# Nanobody edits against a Methanobacterium HEAT repeat protein

The target is a HEAT repeat domain-containing protein from Methanobacterium.

Target sequence, possibly a single domain: MQAYLMGESRDPAYIPHLCEAVHDANGNVRRLSASALGKIKNPNGLDALISLLDDDKHQVRQYAAKSLGMIGDVRALPYLLKTSQDPVYYVKDSAQNAIKKIREKLTSKI

Starting nanobody, numbered sequentially: QVQLQESGGGLVQAGGSLRLSCAASGRTSSIDGMAWFRQTPGKEREFVAAIVLDIGSTLYADSVKGRLTISRGNAKNTVSLQMNVLKPDDTAVYYCAAFTVLGGRPSIYWGQGTQVTVSS

Co-folded model of the target and the binder:
């Protein structure tokens, strides 16, 4: 099953498979799995995405940060704050946007 | 696995200042960040401020508008919240939080809270 199709399904039943795929040797598999977890928008993908913030490939780090912002769980906050110092601009920018989304979610609570 | 102890709360007149402190104990090497939240009766806990312990990066809620400052304390795994120009609306129980990834699971540990009361 391709990670793209799992993400498009929005089905949380694919989360265990995607969390396994974030350890794949192929960086494109890791990136697509990170993206799919963000589309599903479920906190059960949180630990896998946080682990990908330290990935060797900057595109994997970028998509992990983006997906953490889509999930919007405050538990990601210190890890995104650290990633906002990433030397690669696109990773830094994705982390900053994710922080903004989490802050907006926190300020909209009653 | 992680225990948090807040201190420094109390009663203060509007316009005054307080400094809250929070010390972590237990498996403190696992702590990646610390934060302050606050809660008034009948409302959910509100985010106040957070800090990444190793690099010192900070984040603040818009509602504290530069009046509150989180910083790392003198002891390792200690944070403080300097609270200036206090308003009655700042009255709340203030909770320290620690962010960990113990056993691969992102978790938040909470202190018992310290009361801050701002009188007019």
């Amino acid at each position: 099953m391709q990670a793209y199709l799992m993400g498009e399904s929005r089905d949380p039943a694919y989360i265990p498979h995607l969390c396994e795929a974030v350890h794949d040797a192929n960086g494109n598999v890791r990136r697509l799995s990170a993206s799919a977890l963000g589309k599903i928008k479920n906190p059960n993908g949180l630990d896998a995405l946080i682990s990908l913030l330290d990935d060797d490939k900057h595109q994997v780090r970028q998509y992990a940060a983006k997906s953490l912002g889509m999930i919007g769980d405050v538990r990601a906050l210190p890890y995104l704050l650290k990633t906002s110092q990433d030397p690669v601009y696109y990773v830094k920018d994705s982390a900053q946007n994710a922080i903004k989304k989490i802050r907006e979610k926190l300020t909209s609570k009653i | 696995q992680v225990q948090l102890q807040e201190s420094g709360g109390g009663l203060v007149q509007a316009g005054g200042s307080l400094r809250l402190s929070c010390a972590a104990s237990g498996r403190t090497s696992s702590i990646d960040g610390m934060a302050w939240f606050r809660q008034t009766p009948g409302k959910e806990r509100e985010f106040v401020a957070a800090i990444v312990l190793d690099i010192g990066s900070t984040l603040y809620a818009d509602s504290v508008k530069g009046r509150l400052t989180i910083s790392r304390g003198n002891a390792k795994n200690t944070v403080s919240l300097q609270m200036n120009v206090l308003k009655p609306d700042d009255t709340a129980v203030y909770y320290c939080a620690a962010f960990t990834v113990l056993g691969g699971r992102p978790s938040i540990y909470w202190g018992q809270g310290t009361q801050v009361t701002v009188s007019s």

All structures and effects on binding described here are computed rather than measured.

## CDR contacts around target P78, Y79 and K82

Step 1 makes the binder edits D32F and I55V. D32 in CDR1 hydrogen-bonds to target Y79, and I55 in CDR2 rests against target K82. The pair is predicted to enhance affinity and is carried forward as the parent sequence. In a shifted pose, F32 contacts target P78, Y79 and K82, while V55 grazes target Q85. Binder S57 gains a hydrogen bond to Q85, and binder D54 loses its salt bridge to K82. The ring's broad nonpolar contact may explain the gain, although neither edit is isolated.

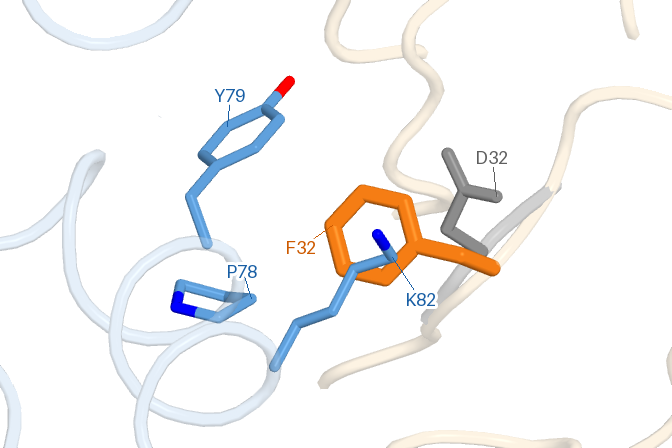
D32F beside target P78, Y79 and K82, with the old binder overlaid on the new pose (old side chain gray, new orange, target blue). In every panel, a dashed line is a polar contact in that particular model; the text goes by what most predictions agree on, which may be fewer bonds.

Step 2 makes P106I in CDR3, where proline contacts target D47, I50 and Y79. Interaction is predicted to be strongly disfavoured. The variant cannot be placed reliably, so its contacts are unknown; isoleucine may be too large for this site.

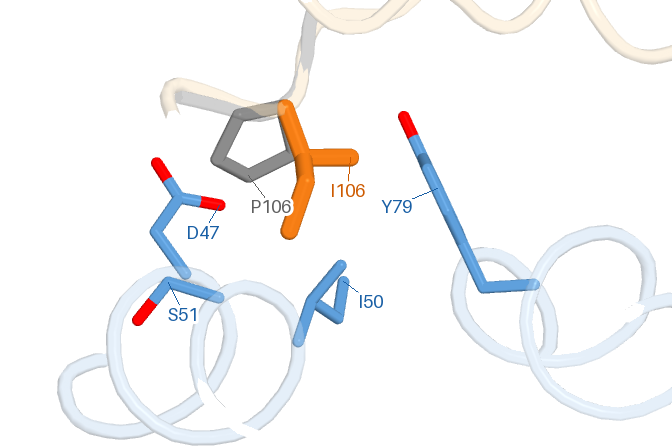
P106I overlaid on the parent pose, with target D47, I50, S51 and Y79.

Step 3 combines F32G and S57G. F32 lies against target P78, Y79 and K82, and S57 hydrogen-bonds to target Q85. The predicted outcome is a large loss of engagement, and no dependable pose emerges. Glycines remove both side chains and may also loosen the loops.

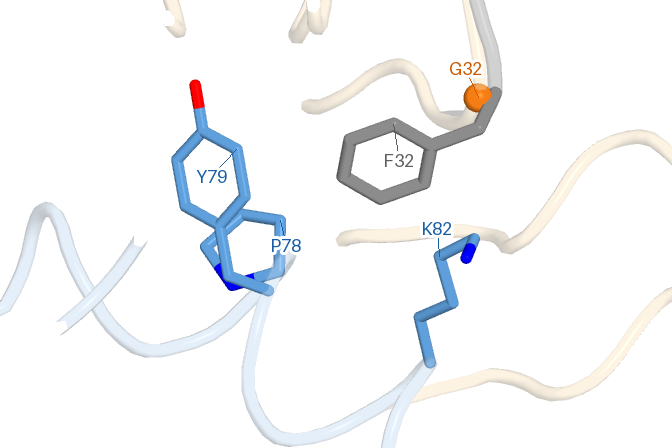
F32G overlaid on the parent pose, with target P78, Y79 and K82.

Step 4 pairs F32D, at the same ring, with S107T, at a residue whose backbone hydrogen-bonds to target Y79. The binder is expected to grip much more loosely than the parent sequence. T107 keeps the backbone bond, while D32 forms a salt bridge with target K82 but leaves P78 and Y79. Charge pairing seems a poor substitute for the ring, though T107 may contribute to the loss.

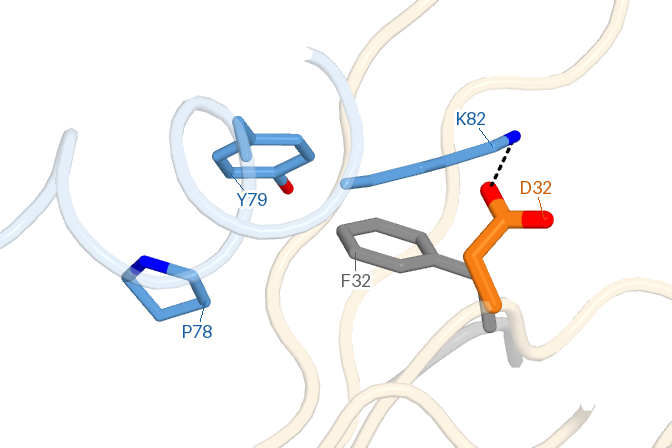
F32D beside target P78, Y79 and K82.

## Nonpolar contacts of CDR2 and CDR3

Step 5 makes L59I and F99M. Binder L59 sits among target L77, L81, I99 and R103, and binder F99 meets target P78 and Y79. Predicted affinity falls sharply, and the binding mode is unresolved. Both replacements are hydrophobic, suggesting that shape matters at one or both sites.

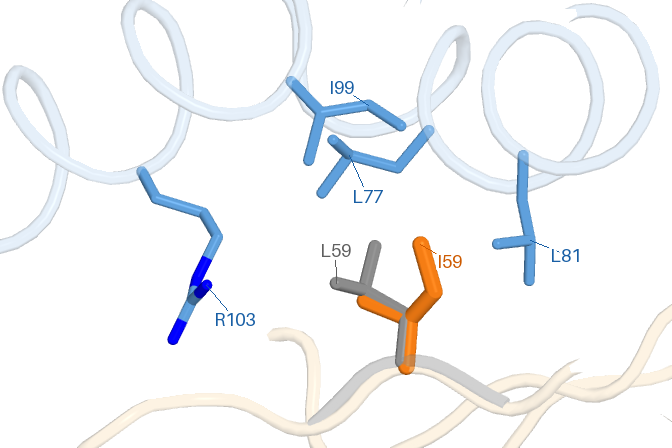
L59I overlaid on the parent pose, with target L77, L81, I99 and R103.

Step 6 makes S57V and P106W, replacing the serine bonded to target Q85 and the proline against target D47, I50 and Y79. The pair is modelled as strongly affinity-reducing. No trustworthy complex results; the missing hydroxyl, the bulky indole or both could be responsible.

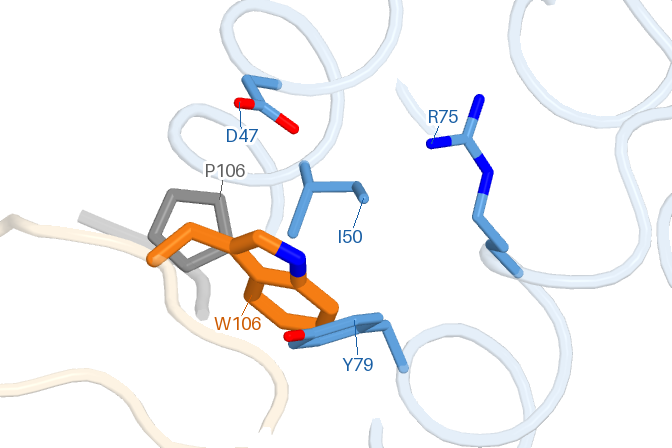
P106W overlaid on the parent pose, with target D47, I50, R75 and Y79.

Step 7 introduces F99L and I108V in CDR3. F99 touches target P78 and Y79, and I108 touches target R75 and Y79. Interaction is predicted to be heavily disfavoured, and the binder's placement is uncertain. Shrinking both side chains plausibly leaves too little surface against Y79.

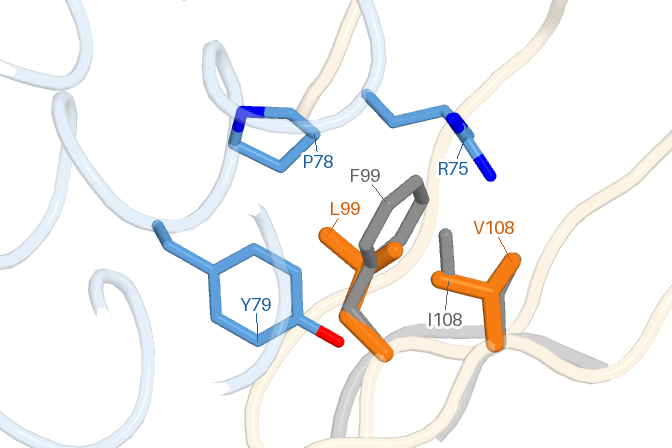
F99L and I108V with target R75, P78 and Y79.

Step 8 combines S29F and P106V. S29 in CDR1 has no consistent target contact, whereas P106 meets target D47, I50 and Y79. Predicted engagement improves, and both edits enter the parent sequence. V106 keeps these partners, adds target R75 and forms a backbone hydrogen bond to D47. Elsewhere, binder D54 regains its salt bridge to target K82, while binder F99 loses its contact with Y79 and binder S107 its bond there. F29 stays off the interface, so V106 is the likelier, though unproven, cause. Valine offers the backbone NH that proline lacks and is smaller than isoleucine or tryptophan.

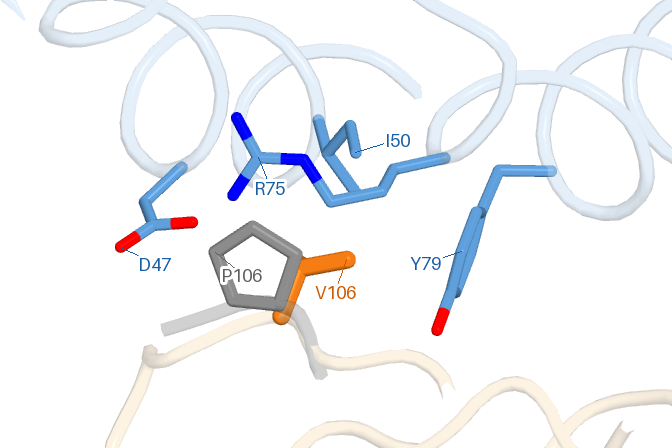
P106V with target D47, I50, R75 and Y79, the old binder overlaid on the new pose.

Step 9 makes S57Y in CDR2, where serine now lies against target L81. The modelled grip is much looser than that of the parent sequence. Y57 contacts target V74, R75 and P78 in a different pose, suggesting that the parent arrangement has no room for the ring.

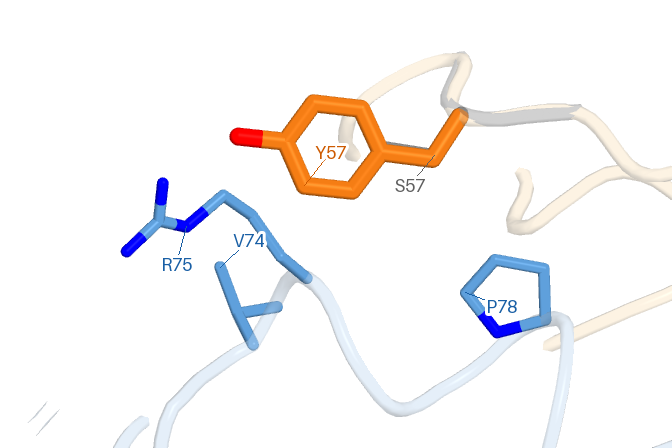
S57Y with target V74, R75 and P78, the old binder overlaid on the new pose.

## Charged and aromatic contacts at target Y79 and K82

Step 10 makes V101R in CDR3, where valine only brushes target Y79. Predicted affinity rises, and the edit joins the parent sequence. R101 lies against target I50 and Y79. No salt bridge appears, so the benefit probably comes from arginine's longer reach.

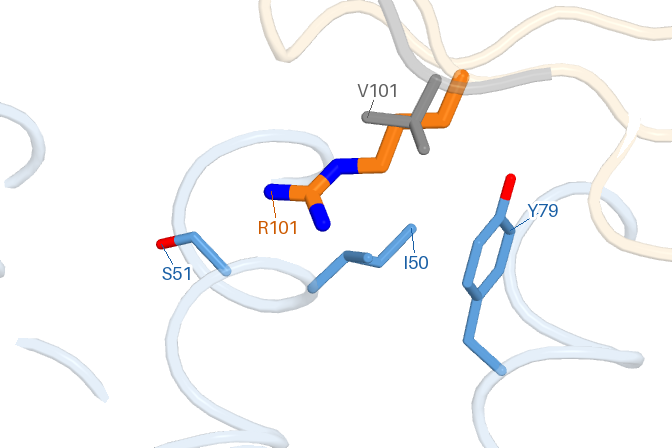
V101R beside target I50, S51 and Y79.

Step 11 makes D54W and G104H. D54 forms the salt bridge to target K82, and G104 grazes target D47. The pair is predicted to reduce affinity greatly. W54 finds no stable partner, H104 still only grazes D47, and binder R101 loses target I50. The added bulk apparently offers nothing to offset the lost contacts.

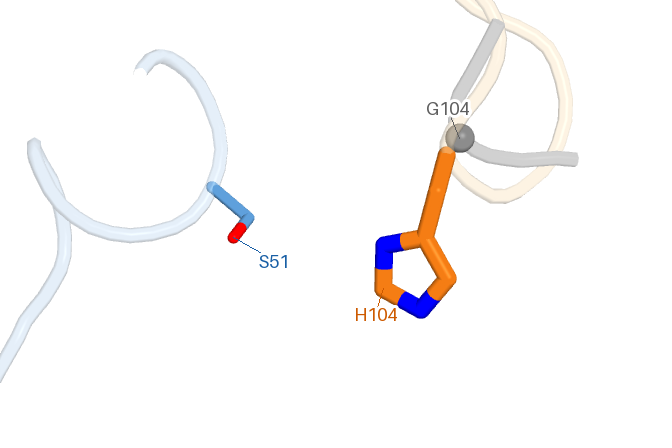
G104H with target S51.

Step 12 makes F32L, replacing the ring against target P78, Y79 and K82. Computed interaction is strongly disfavoured. L32 retains P78 and Y79 but not K82. Binder V52, S57 and Y60 also lose contacts with target K82, L81 and R103, respectively. This single edit suggests that the ring steadies the wider interface in a way leucine cannot.

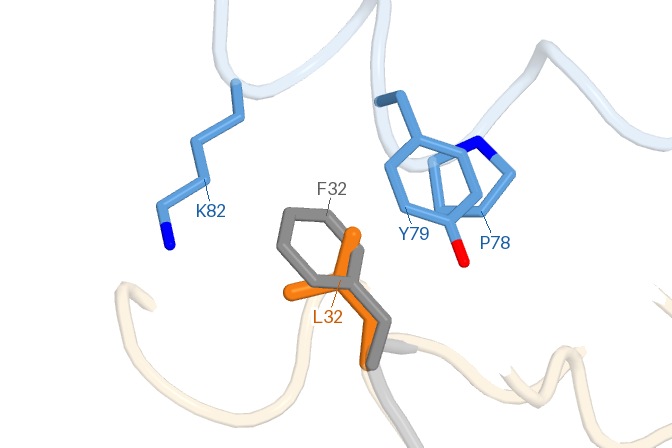
F32L beside target P78, Y79 and K82.

## The target R75 patch and surrounding contacts

Step 13 makes F99Y, at a ring that contacts target R75 and P78. The predicted outcome is a loss of engagement. Y99 keeps both partners, while binder L59 loses target L77. The hydroxyl may be awkward to accommodate, but the local contacts do not explain the result.

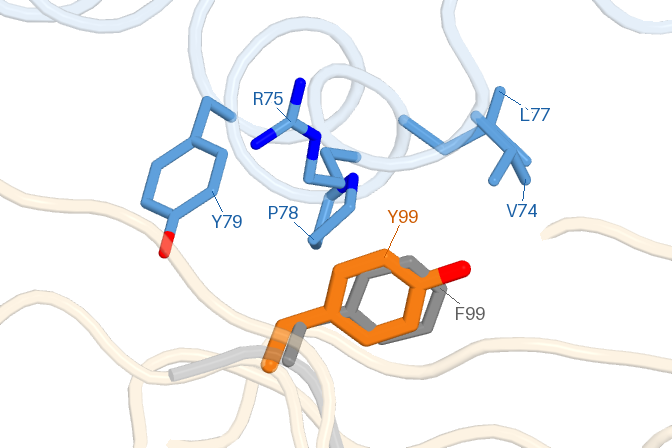
F99Y with target V74, R75, L77, P78 and Y79.

Step 14 pairs F99Y with R105M. F99 rests on target R75 and P78, and R105 lightly touches target D47. The binder is expected to hold far more loosely than the parent sequence. Y99 adds target Y79, but M105 makes no lasting contact and binder V106 loses R75. Removing a positive charge near D47 may compound the cost of tyrosine.

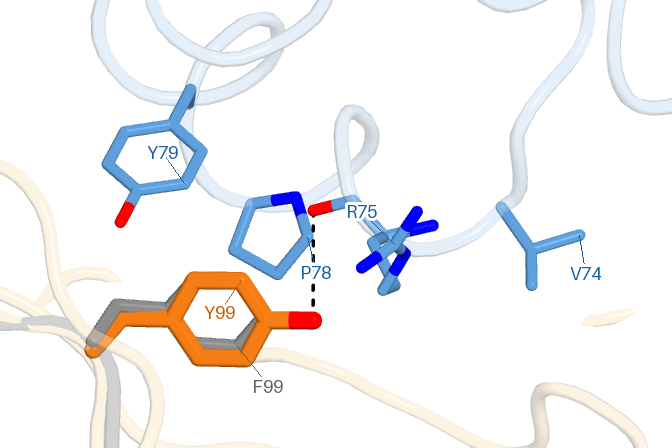
F99Y with target V74, R75, P78 and Y79, the old binder overlaid on the new pose.

Step 15 combines D54S and F99Y, altering the salt bridge partner of target K82 and the ring against target R75 and P78. Predicted affinity falls steeply. Y99 retains the ring's contacts, while S54 scarcely reaches K82. The missing salt bridge may explain a larger loss than with F99Y alone.

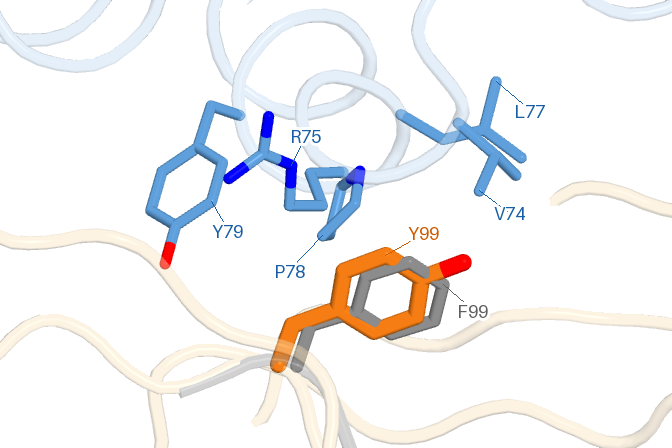
F99Y beside target V74, R75, L77, P78 and Y79.

Step 16 makes A50V and R101G. Binder A50 grazes target L81, and R101 lies against target I50 and Y79. The pair is modelled as affinity-reducing. V50 only skims target L77, P78 and L81, while G101 keeps just a marginal contact with Y79. This fits a preference for a long side chain at 101, although V50 may also matter.

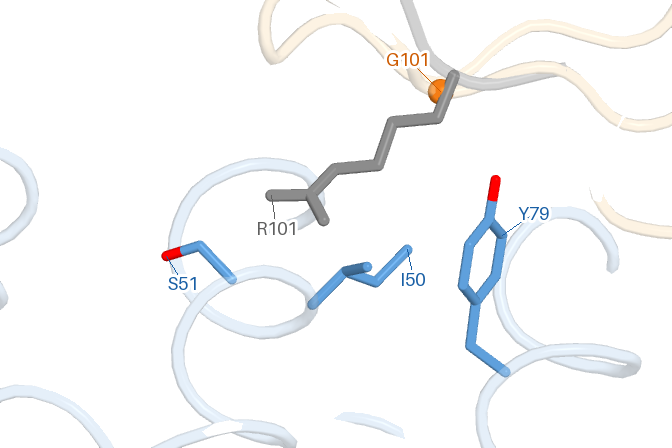
R101G beside target I50, S51 and Y79.

Step 17 combines D54S and I108M. D54 pairs with target K82, and I108 contacts target R75. Predicted interaction is essentially unaffected, and the parent sequence is retained. S54 has no persistent contact, whereas M108 reaches target V74 as well as R75. Either the extra contact offsets the lost salt bridge, or that bridge matters little here.

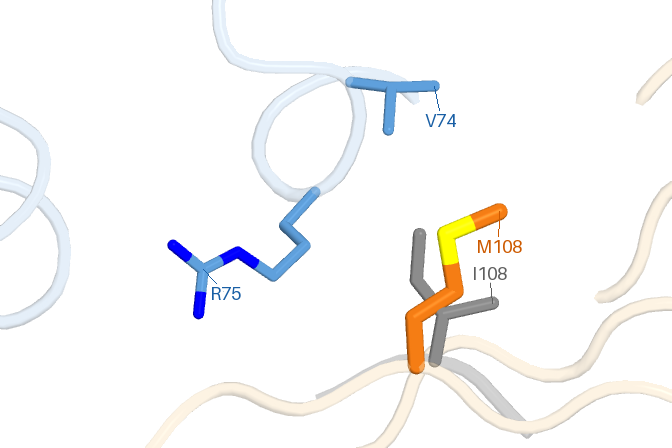
I108M beside target V74 and R75.

Step 18 makes D54E and F99Y, changing the acid paired with target K82 and the ring on target R75 and P78. The predicted grip is much weaker than that of the parent sequence. E54 keeps the salt bridge and Y99 keeps both partners, so the contacts leave the size of the loss unexplained.

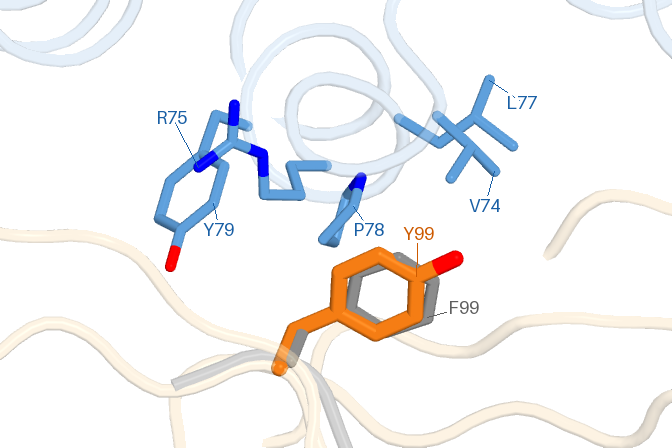
F99Y near target V74, R75, L77, P78 and Y79.

## The whole interface

The best design comes from step 10 and carries S29F, D32F, I55V, V101R and P106V. Its interface is modelled with confidence, and it is predicted to bind far better than the starting nanobody.

Final sequence: QVQLQESGGGLVQAGGSLRLSCAASGRTFSIFGMAWFRQTPGKEREFVAAIVLDVGSTLYADSVKGRLTISRGNAKNTVSLQMNVLKPDDTAVYYCAAFTRLGGRVSIYWGQGTQVTVSS

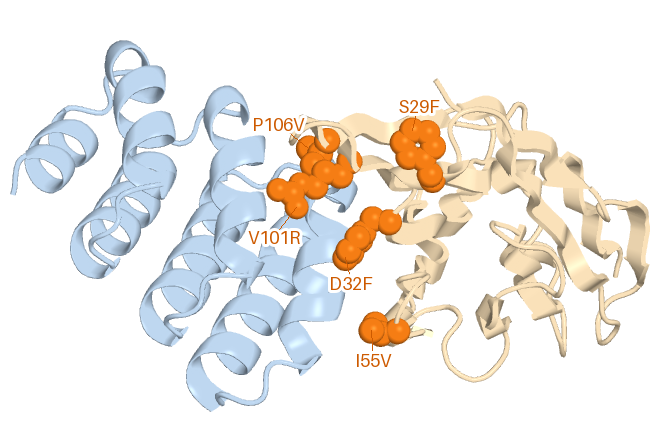
The final complex, with the target pale blue, the binder pale orange and side chains that differ from the start as orange spheres.

The predictions favour closely fitted side chains around target P78 and Y79. On the binder, this means phenylalanine at 32, phenylalanine rather than tyrosine at 99, and a long residue such as arginine at 101 to reach target I50. At binder position 106 they favour a compact valine, whose backbone can bond to target D47.

The favoured design also keeps binder L59 against target L77, L81 and I99, and a hydrophobic residue at binder position 108 beside target R75. Salt bridges join binder D54 to target K82 and binder D62 to target R103; the first may be dispensable alongside I108M, and the second is untested.

Single edits argue against leucine at binder position 32, tyrosine at 57 or 99, and isoleucine at 106. Paired edits suggest, less directly, avoiding glycine at 32 or 101, aspartate at 32, aliphatic residues at 99, and tryptophan at 54 or 106. Against this surface, even a chemically conservative replacement can carry a large predicted cost.